# Antibody substitutions against pyridoxamine 5'-phosphate oxidase

The target is pyridoxamine 5'-phosphate oxidase from Gammaproteobacteria.

Target sequence: MPKRMSISERESFLSEVQVGIVGIDEKKRSPRIVPLWYSFDPNIGITIIVKESSKKLKLLKLAMRFSICVQKATLPYKHVSVQGPIVDIRPCDDLIDLSKMVYRYMGDVAGTEYLNERSPEKSVVLVMKPEKWITADYT

Starting antibody Fv, numbered sequentially along each chain: VH: QVQLVQSGAEVKKPGASVKVSCKASGYTFTIYAINWVRQAPGQGLEWMGNIDPSSGTANYNEKFKNRVTMTRDTSTSTVYMELSSLRSEDTAVYYCARSLDKIFQYWGQGTLVTVSS VL: DIVMTQSPDSLAVSLGERATINCKSSQSLLDSEYGDNLVTWYQQKPGQPPKLLIYWADRLFSGVPDRFSGSGSGTDFTLTISSLQAEDVAVYYCQNTLKPPYTFGGGTKVEIK

Computed backbone of the complex, before any changes:
């Protein structure tokens, strides 16, 4: 039987480096489900970065909320799902926003190589304020 | 709260120019396009063009291309529409509208421009 | 230019009854890459700017009452008010949002019978 996580446990879990599965409402269709890099800060919320030209961004701006599920893919299983309103949408700054996300997932060496070699593309930062949590710990 | 507040009504003579402002607030100005739409008295809606506030790039309805200029000032979160060589048939309410991918979600209150001798 | 033709020009409907407004485009408004029909519907009351109701032919904008619905595909589109309320007295416009110029229909005035 899984136990629910405490506030500190779910925040610690979200701070671990894991891919988030983001759900975006499409109205009259099943939600769009996409894997994305995310970051979490309890004072800011959940941050994602998407390409400016993407359909993901159109759907996010129309819905003004999203869900994210983060899971441990090995035994014992854990997952955290959280949803809430988007509270900030702004242009992505490569030096401030993108680099932090890249270093979080790839580390310093691979991250620096990625940033130096990537093609310039306009991206957008979206921040979600956590509103509703669903957690499970099968430890 | 998203708001678009336009400049006040104008009375102009034929051959003059008018410049209407649209001040945006309540959102990040540079990530949504602003469109201009006009409506002559008792008539329907007519799209005039749009501007991308981040680049300042404008796209105009060909009908107005030689007479209309759209600009923006990112420091004041304001867009401008200037229509030159005014004629009496340019008498209309001019609206600005914030769009997401050509979906005009929020509209200004409108600016009446009257062109008369 | 894509021509948007609305019918009827005016419509009188009893309170609580259904109102149906049609919009026909001179070209298909299907965005074949993403599969959405790029038609938008607006409501305009006297002395007010237009107000967004429906986007992509059948998506209800946030805060719009669910008595409003949109349907159609290709070149033929419909706005339906399932149970007309007094506050629904207005002029309704469809708009091509597929390619510029983003033309509007001529409008349909809805009145209480």
């Amino acid at each position: 039987m899984p136990k629910r996580m405490s506030i500190s446990e779910r925040e610690s879990f979200l701070s671990e480096v894991q891919v988030g599965i983001v759900g975006i409402d499409e109205k009259k269709r099943s939600p769009r489900i996409v894997p994305l890099w995310y970051s979490f800060d309890p004072n800011i919320g959940i941050t994602i970065i998407v390409k400016e030209s993407s359909k993901k961004l159109k759907l996010l701006k129309l819905a003004m909320r999203f869900s994210i599920c983060v899971q441990k893919a090995t035994l014992p299983y854990k997952h955290v799902s959280v949803q809430g309103p988007i509270v900030d949408i702004r242009p992505c700054d490569d030096l401030i926003d993108l680099s932090k996300m890249v270093y979080r997932y790839m580390g310093d060496v691979a991250g620096t190589e990625y940033l130096n070699e990537r093609s310039p593309e306009k991206s957008v930062v979206l921040v979600m304020k956590p509103e509703k949590w669903i957690t499970a710990d099968y430890t | 709260q998203v708001q678009l507040v336009q400049s006040g009504a104008e009375v102009k003579k034929p051959g003059a120019s008018v410049k209407v402002s649209c001040k945006a607030s309540g959102y990040t100005f540079t990530i949504y396009a602003i469109n201009w739409v006009r409506q002559a008295p008792g008539q329907g809606l007519e799209w005039m063009g749009n501007i991308d506030p981040s680049s300042g790039t404008a796209n105009y309805n060909e009908k107005f291309k030689n007479r209309v200029t759209m600009t923006r000032d990112t420091s004041t979160s304001t867009v401008y529409m200037e229509l030159s060589s005014l004629r009496s048939e340019d008498t209309a309410v001019y609206y600005c509208a914030r769009s997401l991918d050509k979906i005009f979600q929020y509209w200004g209150q409108g600016t009446l421009v009257t062109v008369s001798s | 230019d894509i021509v948007m033709t609305q019918s009827p020009d005016s419509l009188a409907v009893s309170l609580g009854e259904r109102a149906t407004i049609n919009c026909k485009s001179s070209q298909s408004l299907l965005d074949s890459e993403y599969g959405d029909n790029l038609v938008t519907w607006y409501q305009q009351k006297p002395g007010q700017p237009p107000k967004l109701l429906i986007y992509w032919a059948d998506r209800l904008f946030s805060g719009v009452p669910d008595r409003f619905s949109g349907s159609g595909s290709g070149t033929d589109f419909t706005l339906t008010i399932s149970s007309l309320q007094a506050e629904d007295v207005a002029v309704y416009y469809c708009q091509n949002t597929l390619k510029p110029p983003y033309t509007f229909g001529g409008g349909t005035k809805v009145e209480i019978k």

All structures and effects on binding here are computed by a structure prediction model, not measured.

## Heavy-chain p.Thr28Lys, p.Ile31Val, p.Tyr32Ser; light-chain p.Leu60Phe

In CDR-H1, heavy-chain Thr28, Ile31 and Tyr32 together contact target Lys61, Ile89 and Pro91, while the light-chain Leu60 backbone hydrogen-bonds to target Lys27. What happens when all four change?

The mutant ranks worse than the starting design, which remains the baseline. The model cannot place it reliably on the target, and no single substitution can be blamed.

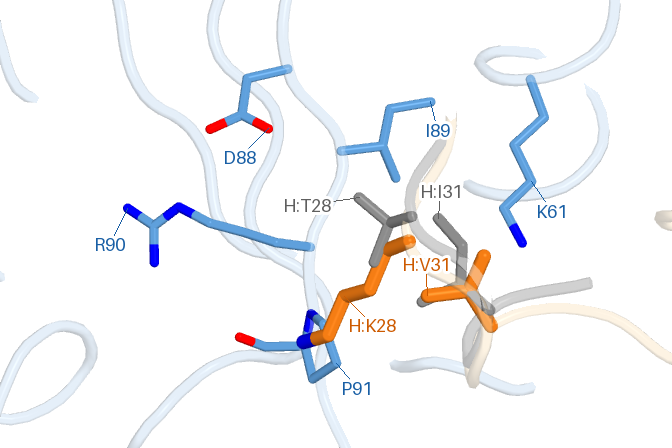
Heavy-chain p.Ile31Val and p.Thr28Lys near target Lys61, Ile89 and Pro91, with old side chains gray, new ones orange and target residues blue. Dashes in these pictures mark polar contacts in a single prediction; the text goes by what most predictions agree on, which may be fewer bonds.

## Heavy-chain p.Leu100Ala, p.Asp101Arg; light-chain p.Tyr34Arg, p.Phe61Ile

In CDR-H3, heavy-chain Leu100 rests against target Lys61 and Leu62, and heavy-chain Asp101 forms a salt bridge with target Lys58. Light-chain Tyr34 meets target Lys55, and light-chain Phe61 grazes target Lys27. How do their replacements fare?

Predicted affinity falls, and the baseline stays. No dependable pose emerges, but two new arginines near target lysines could plausibly cause repulsion.

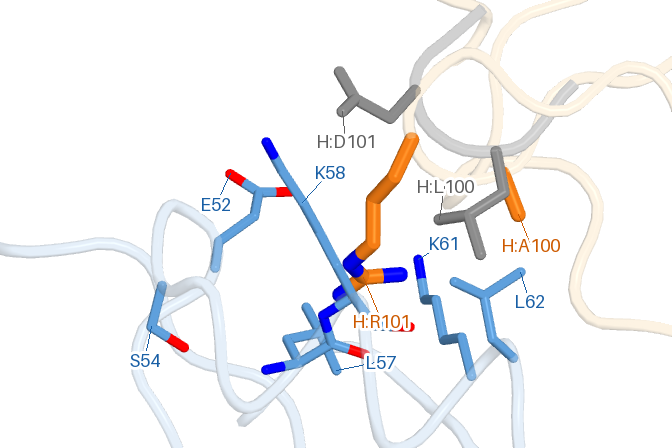
Heavy-chain p.Asp101Arg and p.Leu100Ala near target Lys58, Lys61 and Leu62.

## Light-chain p.Tyr55Phe

Light-chain Tyr55, a framework residue, lies against target Leu62. What does removing its hydroxyl do?

The substitution is predicted to be damaging and is dropped. The hydroxyl may matter, although the mutant's pose is too uncertain to show why.

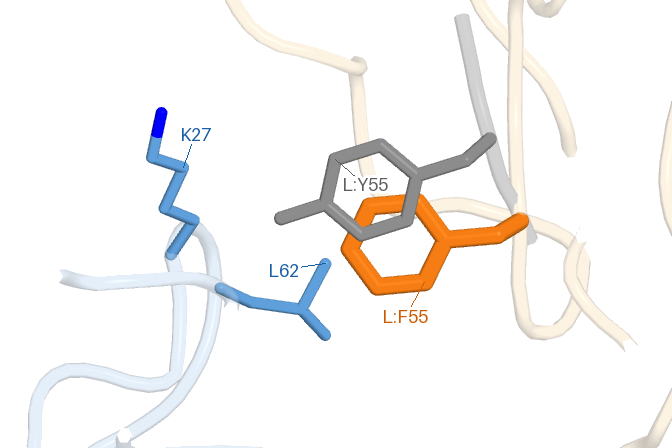
Light-chain p.Tyr55Phe with target Lys27 and Leu62.

## Heavy-chain p.Tyr32Phe, p.Ile103Leu; light-chain p.Arg59Met, p.Leu60Met

Heavy-chain Tyr32 contacts target Lys61, and heavy-chain Ile103 brushes target Leu62. In CDR-L2, light-chain Arg59 hydrogen-bonds to the backbone of target Glu26 and Lys27, and the light-chain Leu60 backbone bonds to that same lysine. How does this less polar set compare?

It ranks worse and is set aside. With no trustworthy pose, losing the arginine's hydrogen bonds is only one possible cause.

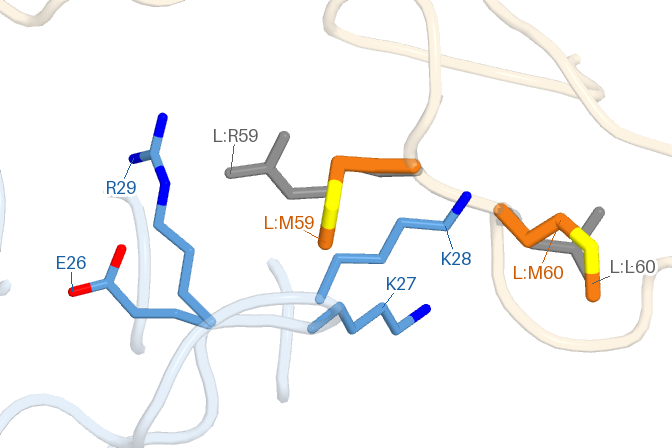
Light-chain p.Arg59Met and p.Leu60Met beside target Glu26 through Arg29.

## Light-chain p.Asp36Glu

Light-chain Asp36, in CDR-L1, forms salt bridges with target Arg29 and Lys55. What follows from lengthening it by one carbon?

Predicted affinity falls, so aspartate stays. The mutant's placement is uncertain; the same charge at a longer reach may fit these surroundings less well.

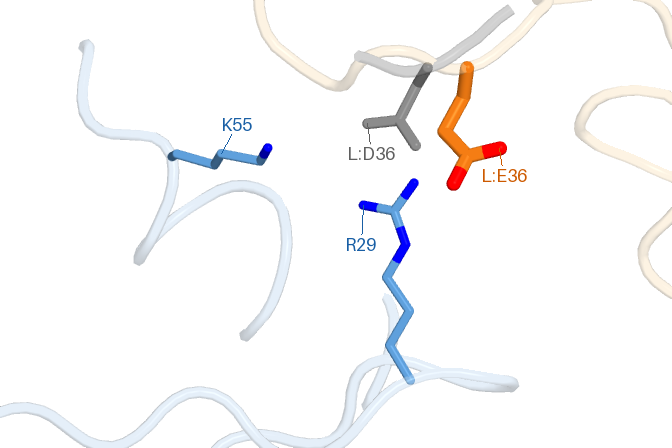
Light-chain p.Asp36Glu with target Arg29 and Lys55.

## Heavy-chain p.Leu100Val

Heavy-chain Leu100 sits against target Lys61 and Leu62. How does a shorter, beta-branched side chain fare?

The mutant ranks far better and becomes the baseline. Valine keeps both contacts, while heavy-chain Thr28, heavy-chain Ile103 and light-chain Arg59 gain packing against target Arg90, Leu62 and Lys28, respectively. These scattered gains suggest that a compact residue lets the whole antibody settle more snugly.

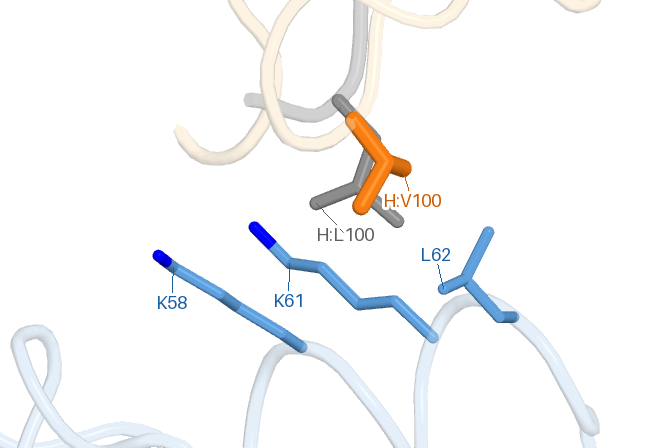
Heavy-chain p.Leu100Val with target Lys58, Lys61 and Leu62.

## Heavy-chain p.Ile31Met

Heavy-chain Ile31 now touches target Ile89, Arg90 and Pro91, and its backbone hydrogen-bonds to target Lys61. What does an unbranched methionine do here?

Predicted affinity rises, and the substitution is carried forward. Methionine preserves those contacts and adds target Val124, probably because its longer, flexible chain reaches further across the nonpolar surface of the strands.

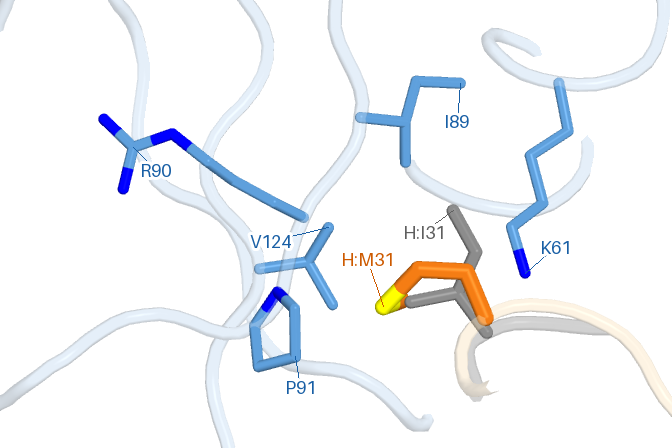
Heavy-chain p.Ile31Met with target Lys61, Ile89, Arg90, Pro91 and Val124.

## Light-chain p.Tyr34Leu

Light-chain Tyr34 leans on target Lys55 and makes a backbone hydrogen bond to target Arg29. Does exchanging its ring for leucine matter?

The substitution is predicted to be tolerated, ranking about the same, and is not kept. Leucine still touches target Lys55 but loses the hydrogen bond, and light-chain Asp36 and Trp56 lose their salt bridge and packing with that lysine. A new contact between light-chain Asp58 and target Lys28 may partly compensate.

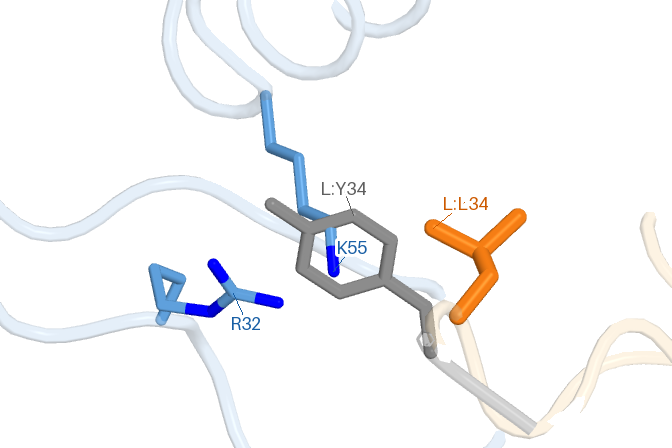
Light-chain p.Tyr34Leu with target Arg32 and Lys55.

## Heavy-chain p.Met31Leu, p.Asp101Thr; light-chain p.Tyr55Trp, p.Ser62Ile

Heavy-chain Met31 covers the target's strands, and heavy-chain Asp101 pairs with target Lys58. Light-chain Tyr55 contacts target Leu62, while light-chain Ser62 skims target Lys27. What is the combined effect?

The mutant ranks far worse and is discarded. It has no reliable pose; removing a salt bridge while reshaping two packing residues offers several possible causes.

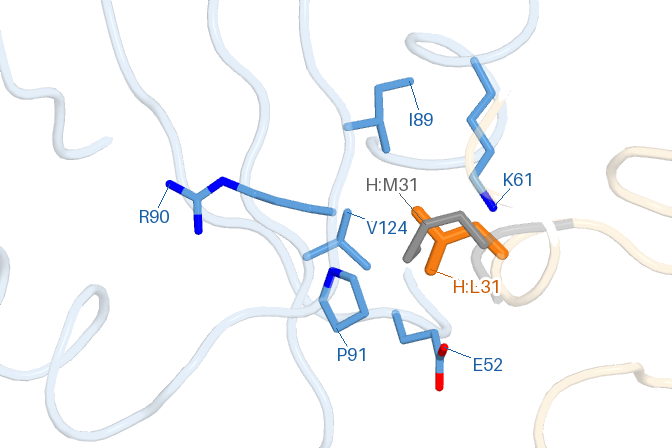
Heavy-chain p.Met31Leu with target Lys61, Ile89, Pro91 and Val124.

## Light-chain p.Leu60Gln

Light-chain Leu60 hydrogen-bonds to target Lys27 through its backbone. How does a polar side chain compare?

Predicted affinity is essentially unchanged, and the baseline stays. The bond survives, presumably because it needs no particular side chain. Light-chain Arg59 gains a salt bridge with target Glu26 and packing against target Arg29, while light-chain Tyr34 loses its bond to the latter.

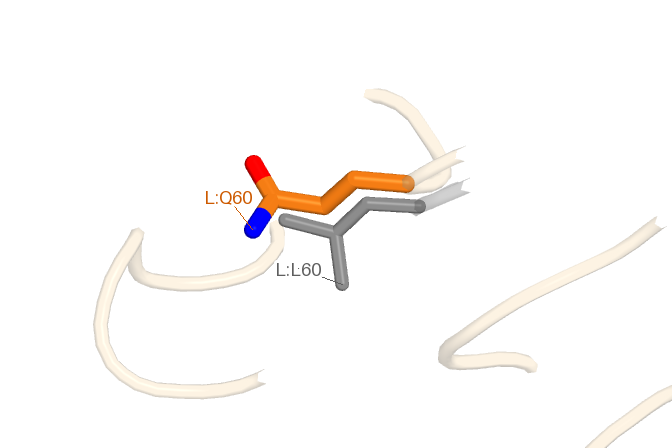
Close-up of light-chain p.Leu60Gln.

## Heavy-chain p.Gln105Asp; light-chain p.Tyr34Leu, p.Leu38Ala, p.Leu60Gln

Heavy-chain Gln105 only grazes target Lys61 and Leu62, and light-chain Leu38 has no consistent contact. Light-chain Tyr34 engages target Arg29 and Lys55, and light-chain Leu60 bonds to target Lys27. What happens when they change together?

The combination is predicted to be advantageous and becomes the baseline. Light-chain Leu34 both touches and backbone-bonds to target Lys55, light-chain Gln60 just brushes target Lys27, and the other two new residues make no lasting contact. Light-chain Trp56 gains target Lys58, light-chain Asp58 forms a salt bridge with target Arg29, and light-chain Arg59 shifts its packing from target Lys28 to Arg29.

The two light-chain substitutions already tried alone are neutral, so the gain seems to need the others or the combination. Added negative charge and altered loop support are both candidates.

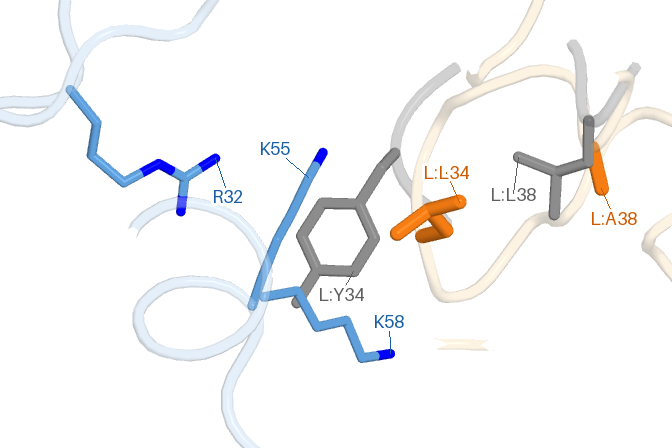
Light-chain p.Tyr34Leu and p.Leu38Ala with target Arg32, Lys55 and Lys58.

## Heavy-chain p.Ser54Asn, p.Ile103Phe; light-chain p.Leu34Gln, p.Arg59Gly

Heavy-chain Ser54, in CDR-H2, has no regular partner, and heavy-chain Ile103 meets target Leu62. Light-chain Leu34 holds target Lys55, and light-chain Arg59 engages target Glu26, Lys27 and Arg29. Where does this mutant rank?

It ranks far worse and is not kept. Light-chain Gly59 loses the arginine's contacts, light-chain Gln34 makes only glancing ones, and light-chain Ser62 loses a hydrogen bond to target Lys27. Heavy-chain Phe103 still meets target Leu62, now joined by light-chain Phe61. Releasing the target's loop is a likely contributor, though it is not tested alone.

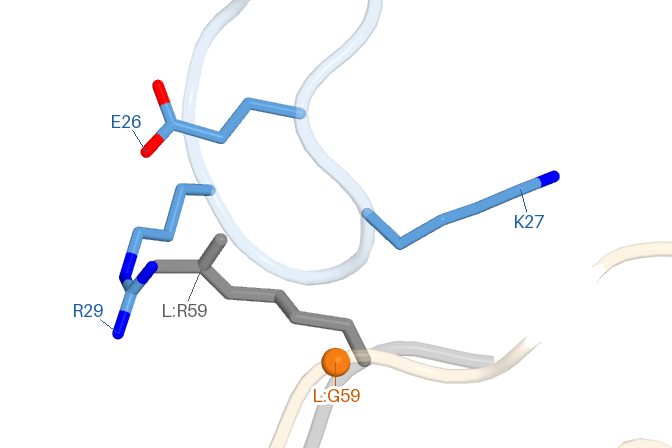
Light-chain p.Arg59Gly with target Glu26, Lys27 and Arg29.

## Heavy-chain p.Ala33Gly

Heavy-chain Ala33, in CDR-H1, makes no persistent target contact. What does removing its methyl group do?

The substitution is predicted to be tolerated, with no clear gain, so the baseline stands. Glycine also stays off the target, which may explain the flat result, although light-chain Gln60 picks up target Lys28.

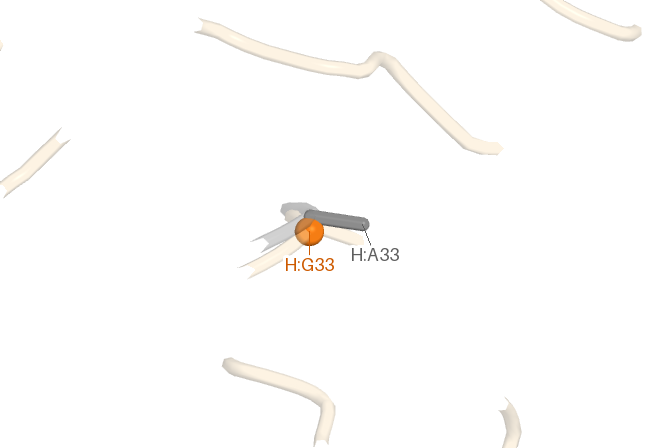
Close-up of heavy-chain p.Ala33Gly.

## Light-chain p.Tyr55Ser

Light-chain Tyr55 still rests on target Leu62. How does a hydroxyl without the ring fare?

Predicted affinity falls sharply, and tyrosine stays. The model finds no convincing pose. Since phenylalanine also ranks worse, this position probably needs both ring and hydroxyl.

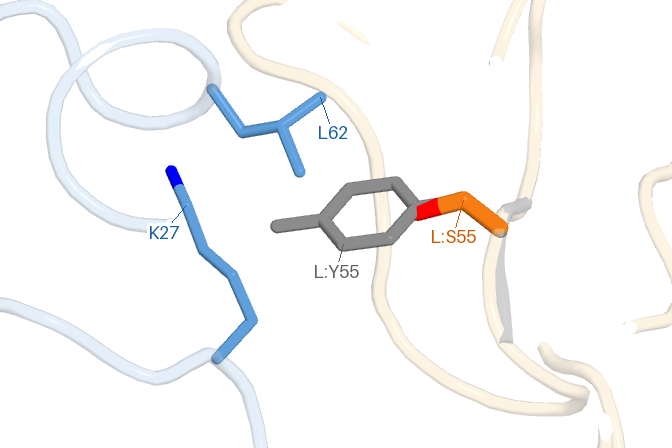
Light-chain p.Tyr55Ser with target Lys27 and Leu62.

## Heavy-chain p.Thr30Ile, p.Ala33Gly; light-chain p.Leu30Phe, p.Asp36Glu

Heavy-chain Thr30 lightly touches target Pro91, and light-chain Asp36 bridges target Arg29 and Lys55. Heavy-chain Ala33 and light-chain Leu30 lack stable contacts. What comes of changing CDR-H1 and CDR-L1 together?

The mutant ranks better and becomes the baseline. Heavy-chain Ile30 packs against target Pro91, a plausible hydrophobic gain, while heavy-chain Gly33 and light-chain Phe30 stay off the target. Light-chain Glu36 pairs with and lies against target Lys55, but loses target Arg29 and approaches the like-charged target Glu26.

That glutamate is predicted to be damaging alone in the starting design, so its cost may be outweighed here or depend on its surroundings. No single substitution can be credited.

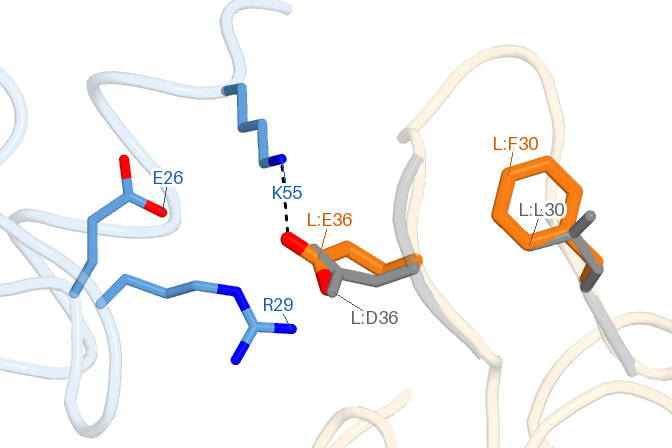
Light-chain p.Asp36Glu and p.Leu30Phe with target Glu26, Arg29 and Lys55.

## The resulting design

This last mutant is the best overall, ranking far better than the start, with a confidently predicted interface. It carries heavy-chain p.Thr30Ile, p.Ile31Met, p.Ala33Gly, p.Leu100Val and p.Gln105Asp, and light-chain p.Leu30Phe, p.Tyr34Leu, p.Asp36Glu, p.Leu38Ala and p.Leu60Gln.

Final sequence: VH: QVQLVQSGAEVKKPGASVKVSCKASGYTFIMYGINWVRQAPGQGLEWMGNIDPSSGTANYNEKFKNRVTMTRDTSTSTVYMELSSLRSEDTAVYYCARSVDKIFDYWGQGTLVTVSS VL: DIVMTQSPDSLAVSLGERATINCKSSQSLFDSELGENAVTWYQQKPGQPPKLLIYWADRQFSGVPDRFSGSGSGTDFTLTISSLQAEDVAVYYCQNTLKPPYTFGGGTKVEIK

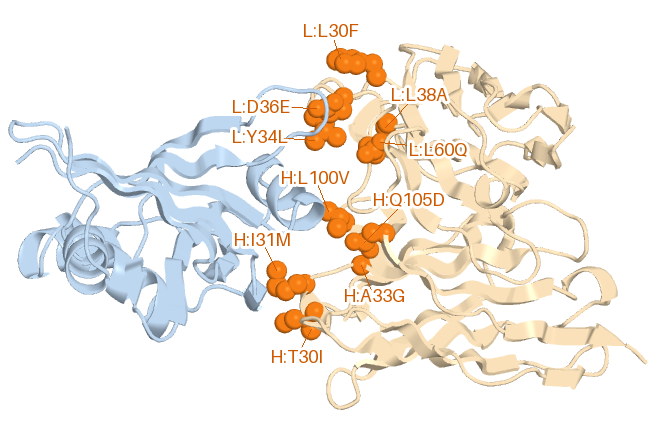
The final complex, with the target pale blue, the antibody pale orange and side chains that differ from the start as orange spheres.

## What this target wants from a binder

The predictions favor well-fitted nonpolar side chains. The clearest evidence supports a compact valine at heavy-chain 100, against target Lys61 and Leu62, and a flexible methionine at heavy-chain 31, reaching target Val124. Heavy-chain Ile103 and light-chain Tyr55 and Trp56 complete the packing around target Leu62. Heavy-chain Ile30, on target Pro91, has support only in combination.

The favored designs also meet this basic surface with acids: heavy-chain Asp101 pairs with target Lys58, light-chain Glu36 with target Lys55, and light-chain Asp58 with target Arg29. Light-chain Arg59 supplies the opposite charge for target Glu26 and holds its loop.

The predictions argue against replacing light-chain Tyr55. On the weaker evidence of combined substitutions, they also disfavor removing heavy-chain Asp101 or light-chain Arg59, and introducing arginines opposite the target's helical lysines.